Substitutions in a minibinder designed against an Ead/Ea22-like protein

The target was an Ead/Ea22-like family protein from the Klebsiella/Raoultella group, possibly a single domain of it, with the sequence: MTDITELAQRLKLEVHRAVSNFNPQMNIKTRDLKELVEALEKAQKLATQQGNIACALFDEVTAQRKRIAELESHTVTVKLPRPGFITVAGERSGVYPKDEVEAALTSQGIKWEAE

The starting design was a 94-residue minibinder: NNIKINLDDDDDDEAGKLLKKLLKLSDKTENNLKLDEYALQIAIAALNGLPAPPSTVKEFEKLIKLLEDDDDDDDVEFLDIQKKIIKKYKAYIQ

The two are predicted to dock like this:
């Protein structure tokens, strides 16, 4: 937002030229003063609003990180033991030792029920 | 439609004092909008899970310090918001 910059820069140049004179005076249009005041009021409100928006965005970052941490707590990584094999009716099947699987689950605080 | 203003430093009239004050306020408002622009860039990057551009963070901190040295009580609350944003960002990239 630089709308006030052009008007303000022009007025600054006029002030600079005027103070260089023997009798430092300048003429200002009342319209220019009104426009500067109105533009400054709008820009100040915008600056406050945008600052508050930036802060709210960071509050959202904090909330998102909390939600991710909560979701990750519902997913646990369990290191499974090396599988063994059994043969049933001529077919080889991979199996995991029952007691080692149960120990891995217990070490992660996971409760289970046996059928 | 025209107002004549005396700009002599030793003998400013009230209109001249007001104009000088308005022009100073215009510069300050421009800097505040620029701070907001940096803060939004930083916040948006963080929201997208990305680091903000290092140059943006550097310019943001530089401008905060410039405005802090200005001894203007009117901006204390606004600058506190900007300082909070940079603190939150630094915690985020940890």
């Amino acid at each position: 937002m630089t709308d006030i910059t052009e008007l303000a820069q022009r007025l600054k140049l006029e002030v600079h030229r005027a103070v260089s004179n023997f009798n430092p005076q300048m003429n200002i249009k009342t319209r220019d003063l009104k426009e500067l005041v109105e533009a400054l009021e709008k820009a100040q409100k915008l600056a406050t609003q945008q600052g508050n928006i930036a802060c709210a965005l960071f509050d959202e970052v904090t909330a998102q990180r909390k939600r991710i941490a909560e979701l990750e707590s519902h997913t646990v990584t369990v290191k499974l033991p090396r599988p063994g094999f059994i043969t049933v009716a001529g077919e080889r099947s991979g199996v995991y030792p029952k007691d080692e699987v149960e120990a891995a689950l217990t070490s992660q605080g996971i409760k289970w029920e046996a059928e | 439609n025209n107002i004549k203003i005396n700009l002599d430093d030793d003998d400013d009239d009230e209109a001249g004092k007001l104009l000088k004050k308005l022009l100073k306020l215009s510069d300050k408002t421009e800097n505040n909008l620029k701070l907001d622009e940096y803060a939004l860039q930083i916040a948006i990057a963080a929201l997208n899970g990305l680091p903000a551009p290092p140059s943006t963070v550097k310019e943001f901190e530089k401008l905060i310090k410039l405005l802090e040295d200005d001894d203007d009580d009117d901006d204390v609350e606004f600058l506190d918001i900007q300082k909070k944003i940079i603190k939150k960002y630094k915690a985020y990239i940890q």

The site was largely helical, extending from target Ile4 to Arg65, with a short strand at Gln25 to Lys29. The binder paired its first strand with this strand and laid its first and third helices against the target's helices. All structures and outcomes came from computational prediction, and none was confirmed by experiment. Each variant was made from, and compared with, the running best, initially the starting design. Substitutions always refer to the binder.

1. With p.Asn2Leu, p.Leu47Val and p.Tyr92Phe, predicted binding was much weaker. At the far end of the first helix, Leu47 had rested on target Glu60 and Val61, whereas the shorter valine only grazed Val61. Position 2 lost its faint contacts, while Phe92, in the third helix, added target Phe58 and Val61 to Arg65. Lost packing at 47 may have contributed, but was not tested alone.

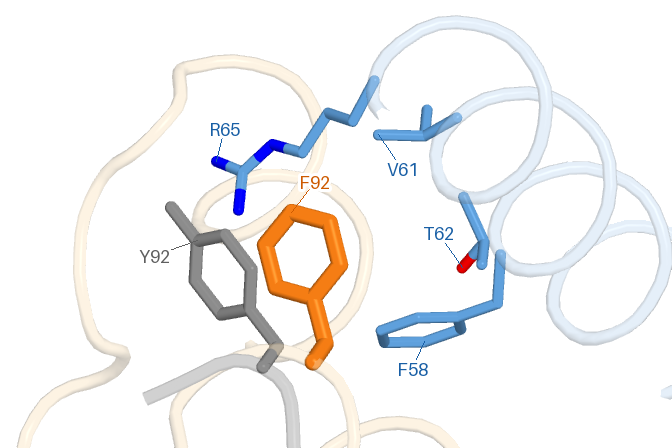
The p.Tyr92Phe substitution near target Phe58, Val61 and Arg65, with the old side chain in gray, the new in orange and target residues in blue. Here and below, any dashes link polar atoms that lie close in one sampled model; some don't hold up in repeat predictions, and the text doesn't count them.

2. The variant carrying p.Leu7Phe and p.Leu47Phe was predicted to bind much more weakly. Leu7, in the loop after the strand, had nestled among target Val15, Val19, Pro24 and Met26, with a backbone hydrogen bond to Pro24. Phenylalanine lost all of this and merely brushed target Ile28 and Leu33, suggesting a poor fit for the ring. Phe47 retained only target Val61.

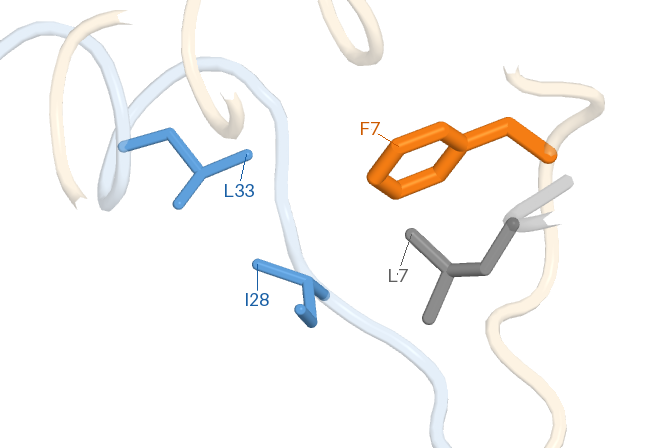
The p.Leu7Phe substitution near target Ile28 and Leu33, with the old binder superposed on the new pose.

3. Combining p.Ile5Tyr, p.Leu25Thr and p.Gln82His greatly weakened predicted binding. Tyr5 preserved the strand's backbone hydrogen bond to target Met26 but lost isoleucine's packing against Ile28, perhaps because a long ring suited that space poorly. Thr25 settled against target Leu40, and position 82 remained marginal.

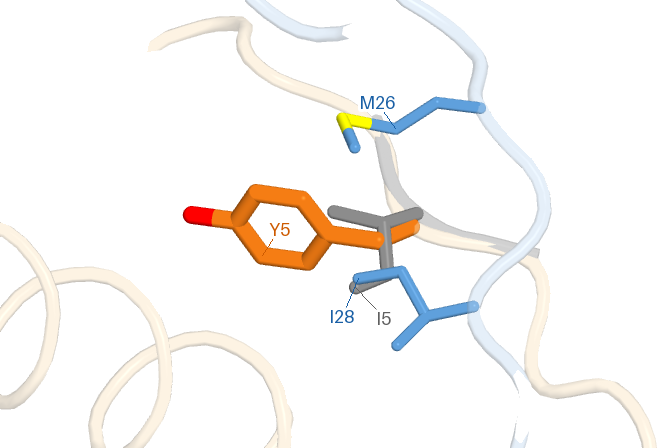
The p.Ile5Tyr substitution beside target Met26 and Ile28.

4. Predicted binding was far weaker after p.Leu7Val and p.Leu23Trp. Val7 left the hydrophobic pocket, and Trp23, in the first helix, kept none of leucine's contacts with target Ala8, Leu11 and Lys12. The binder shifted and its strand paired differently, losing backbone bonds to target Ile28 and Thr30, so the damage extended beyond the two side chains.

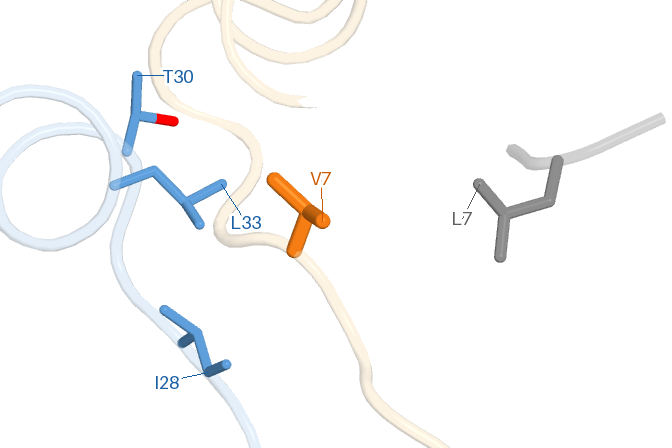
The p.Leu7Val substitution near target Ile28, Thr30 and Leu33, with the old binder superposed on the new pose.

5. The pair p.Thr29Tyr and p.Ala39Met gave much weaker predicted binding. In the first helix, Thr29 had lain against target Ala43 and Gln44, and Ala39 just within reach of Ala54. Larger side chains may have crowded the helices, but the complex could not be modelled reliably enough to read new contacts.

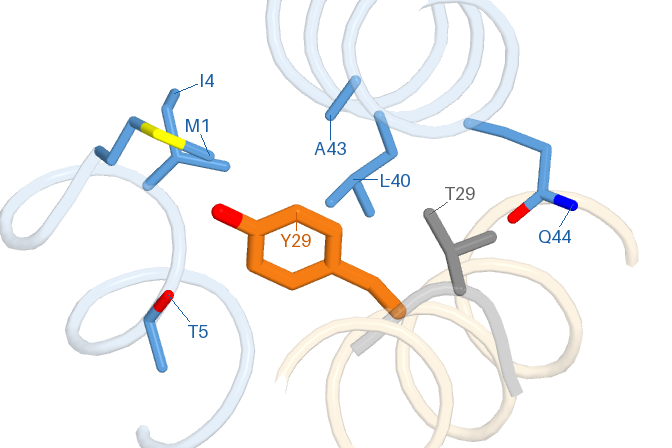
The p.Thr29Tyr substitution with target Ile4, Thr5, Leu40, Ala43 and Gln44.

6. With p.Asp27Glu and p.Lys84Arg, the design was predicted to bind more weakly. Asp27, in the first helix, had formed a salt bridge with target Lys12; glutamate kept the charge but held no stable contact. Arg84 gained only a slight touch on target Cys55. Side-chain length therefore seemed to matter for this ion pair.

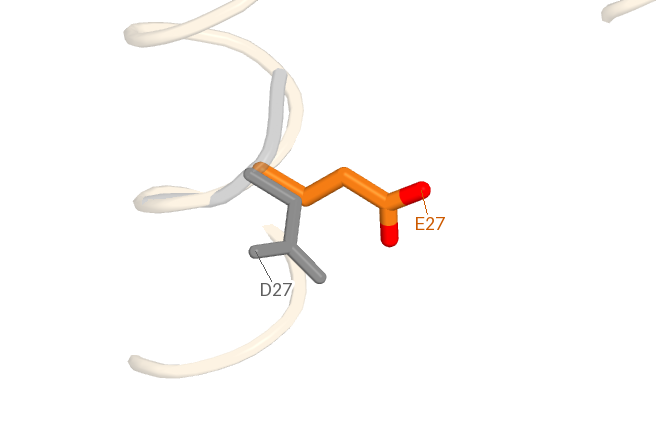
The p.Asp27Glu substitution, with the old binder superposed on the new pose and no target residue close enough to draw.

7. Predicted binding was essentially unchanged by p.Asp8Gly and p.Ile44Val. Before and after, loop position 8 only skimmed target Pro24 and helix position 44 only skimmed Leu57, so trimming them probably removed little. The running best was retained.

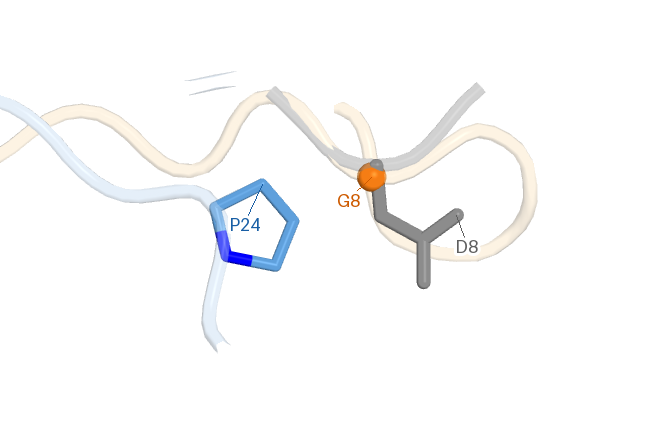
The p.Asp8Gly substitution beside target Pro24.

8. The variant with p.Ile5Val, p.Glu30Gln and p.Asp36Ser was predicted to bind more tightly and became the running best. Val5, branched like isoleucine, kept the bond to target Met26 and the packing on Ile28. In the first helix, Gln30 retained the hydrogen bond to target Thr5 and added packing against Ile4 and Thr5. Ser36 stayed on target Ala47, exchanging a hydrogen bond to the Gly51 backbone for one to Gln50. Neutral polar groups are generally easier to bury than carboxylates, a plausible explanation, although no substitution could be credited individually.

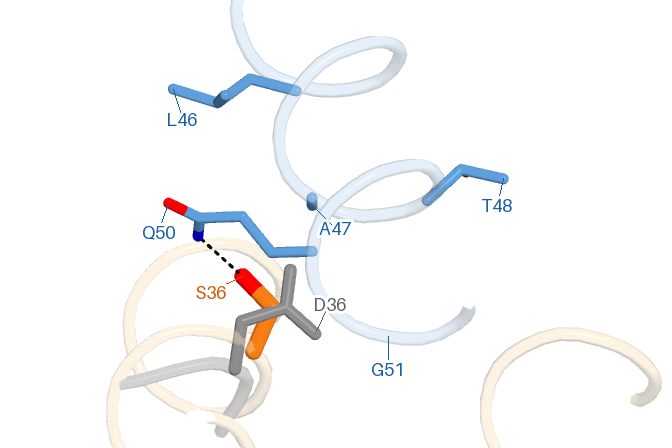
The p.Asp36Ser substitution among target Leu46, Ala47, Gln50 and Gly51.

9. Introducing p.Asn2Ser and p.Asp8Ser left predicted binding about the same. Like their predecessors, Ser2 lay at the fringe of target Asn27 to Lys29 and Ser8 at the fringe of Pro24, consistent with both positions being peripheral.

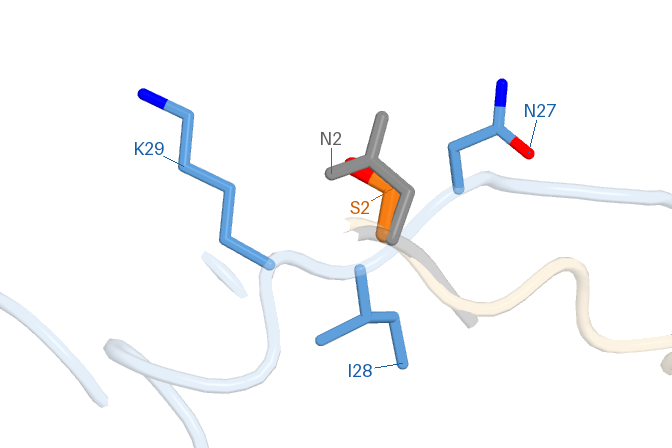
The p.Asn2Ser substitution alongside target Asn27, Ile28 and Lys29.

10. Predicted binding was weaker with p.Ile3Ser, p.Ser26Asp and p.Ile81Leu. Ser3 preserved strand pairing but replaced packing on target Thr30 with a hydrogen bond. Asp26 traded contact with target Leu40 for a salt bridge to Lys12, and Leu81 stayed against Gly51. The new polar bonds apparently did not repay the lost packing.

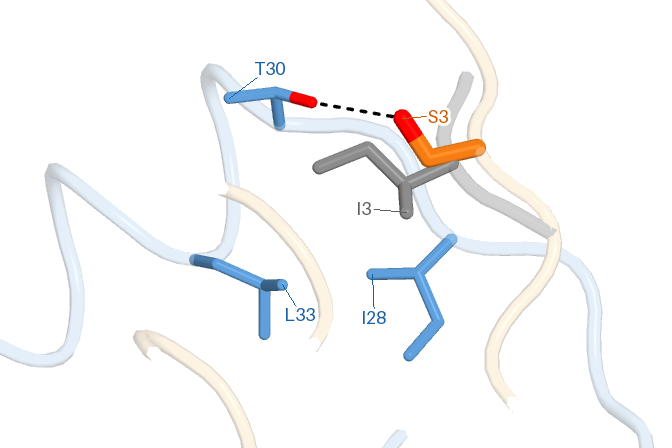
The p.Ile3Ser substitution near target Ile28, Thr30 and Leu33.

11. Together, p.Leu7Tyr, p.Ser36Arg and p.Ala46Gly made predicted binding much weaker. Tyr7 abandoned the pocket for target Leu33, Arg36 kept Ala47 but lost the hydrogen bond to Gln50, and Gly46, lacking alanine's methyl group, scarcely reached Phe58. Any of these losses could have contributed.

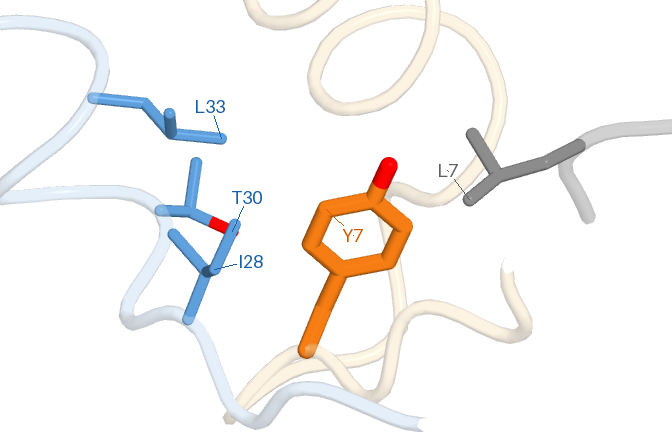
The p.Leu7Tyr substitution near target Ile28, Thr30 and Leu33, with the old binder superposed on the new pose.

12. The design bearing p.Asn1Glu and p.Leu23Trp was predicted to bind more weakly. Glu1 preserved the backbone-mediated bonds to target Thr30, and this time Trp23 retained Leu11 and Lys12. However, binder Leu22 lost target Leu36 and Leu40, hinting that the bulky indole disturbed neighbouring packing.

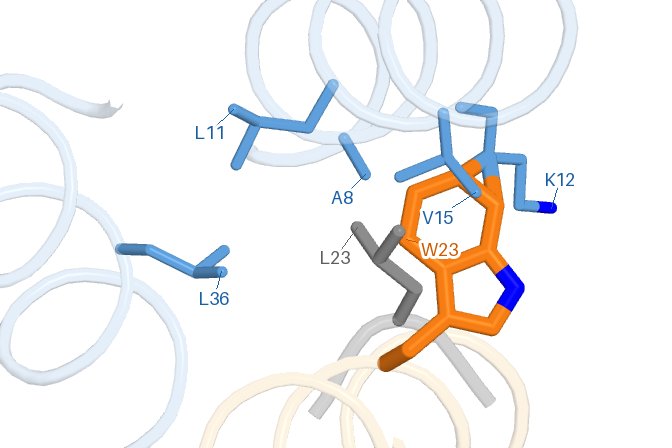
The p.Leu23Trp substitution among target Ala8, Leu11, Lys12, Val15 and Leu36.

13. Much weaker predicted binding followed p.Thr29Tyr and p.Ala43Met. Tyr29 kept target Ala43 but lost Leu40 and Gln44, while Met43 kept target Leu57 and Phe58 but lost Ala54. Binder Ala46 also came away from Phe58, as though the larger residues held the helices apart.

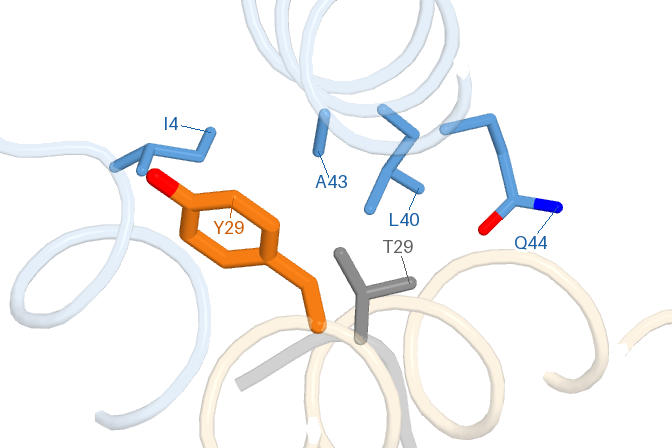
The p.Thr29Tyr substitution near target Ile4, Leu40, Ala43 and Gln44.

14. With p.Leu33Ala, p.Ala43Ile and p.Tyr92Asp, the design was predicted to bind far more weakly. Ala33, in the first helix, no longer reached target Leu46 and Ala47, and Ile43 lost Leu57. Asp92 formed a salt bridge with target Arg65 but gave up tyrosine's packing on Val61 and Arg65. Reduced nonpolar contact was a likely cause.

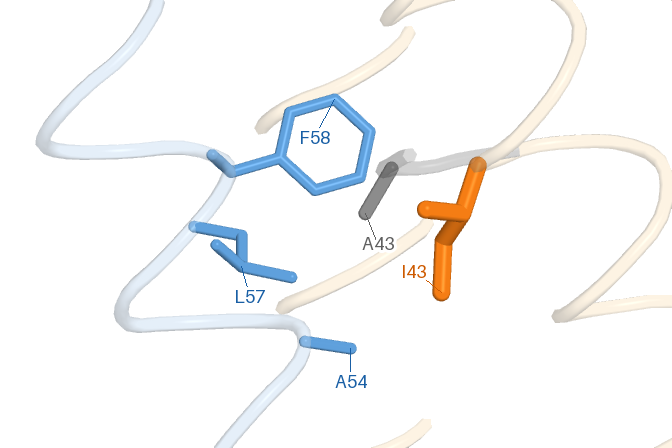
The p.Ala43Ile substitution facing target Ala54, Leu57 and Phe58.

15. Predicted binding was weaker for p.Leu7Val with p.Ile81Tyr. Here Val7 stayed in the pocket and kept its backbone bond, losing only the packing on target Pro24, so the displacement in variant 4 was not inevitable with valine. Tyr81, in the third helix, contacted target Cys55 instead of Gly51. Either an underfilled pocket or the added ring could have been responsible.

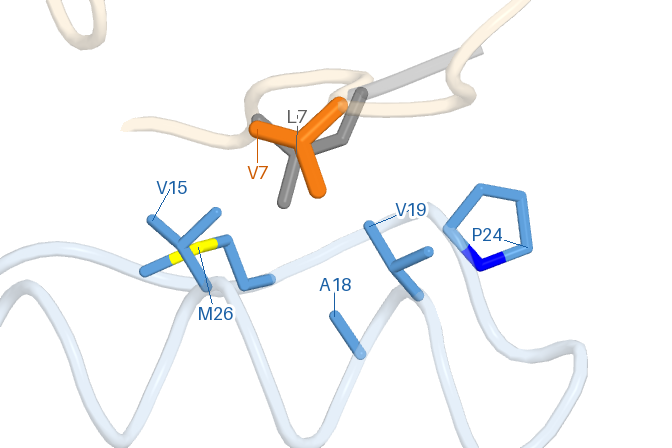
The p.Leu7Val substitution among target Val15, Ala18, Val19, Pro24 and Met26.

16. The substitutions p.Leu25Lys and p.Thr29Val made predicted binding stronger, and both were carried into the running best. Lys25 lay against target Leu40 as leucine had, and Val29 kept threonine's partners, target Leu40, Ala43 and Gln44. Binder Ala46 gained target Val61, while binder Leu22 lost Leu36 and Leu40. These contacts did not clearly explain the gain, though replacing a hydroxyl with a methyl at 29 may have suited the mostly nonpolar surface.

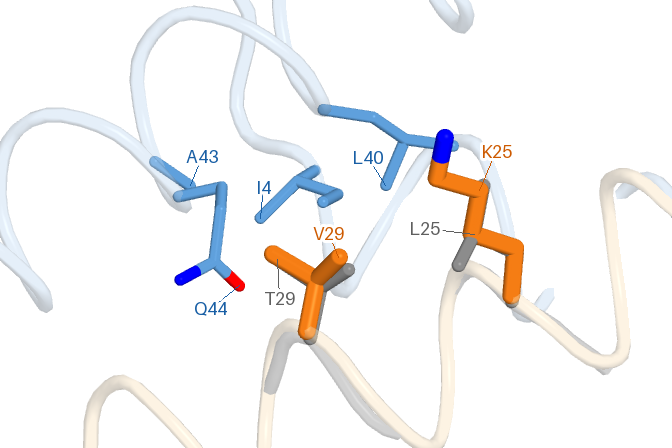
The p.Thr29Val and p.Leu25Lys substitutions near target Ile4, Leu40, Ala43 and Gln44.

Variant 16 was the best overall, carrying p.Ile5Val, p.Leu25Lys, p.Thr29Val, p.Glu30Gln and p.Asp36Ser. Its interface was modelled with confidence, and it was predicted to bind much more tightly than the starting design. Its sequence was: NNIKVNLDDDDDDEAGKLLKKLLKKSDKVQNNLKLSEYALQIAIAALNGLPAPPSTVKEFEKLIKLLEDDDDDDDVEFLDIQKKIIKKYKAYIQ

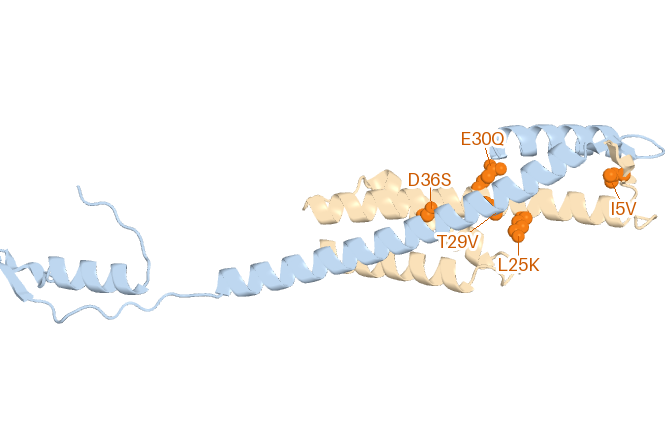
The final complex, with the target in pale blue, the binder in pale orange and side chains that differ from the start as orange spheres.

For this target, the predictions favored backbone pairing through binder positions 1, 3 and 5, with branched aliphatic side chains at 3 and 5, followed by leucine at 7 in the pocket around target Val15 and Met26. Along the first helix they favored leucines at 23, 33 and 47, compact valine at 29, alanines at 43 and 46, aspartate at 27 facing target Lys12, and neutral polar residues at 30 and 36. Target Phe58 was enclosed by binder residues including Ile42, Ala43, Ala46, Ile85 and Tyr89, with Tyr92 covering target Val61 and Arg65. Peripheral positions 2, 8 and 44 tolerated smaller residues. Since substitutions were always tested in groups, individual preferences remained inferences, but the predictions disfavored aromatic rings at 5, 7, 23 and 29, extra bulk at 43, and trading nonpolar packing for new hydrogen bonds or salt bridges at 3, 26 and 92.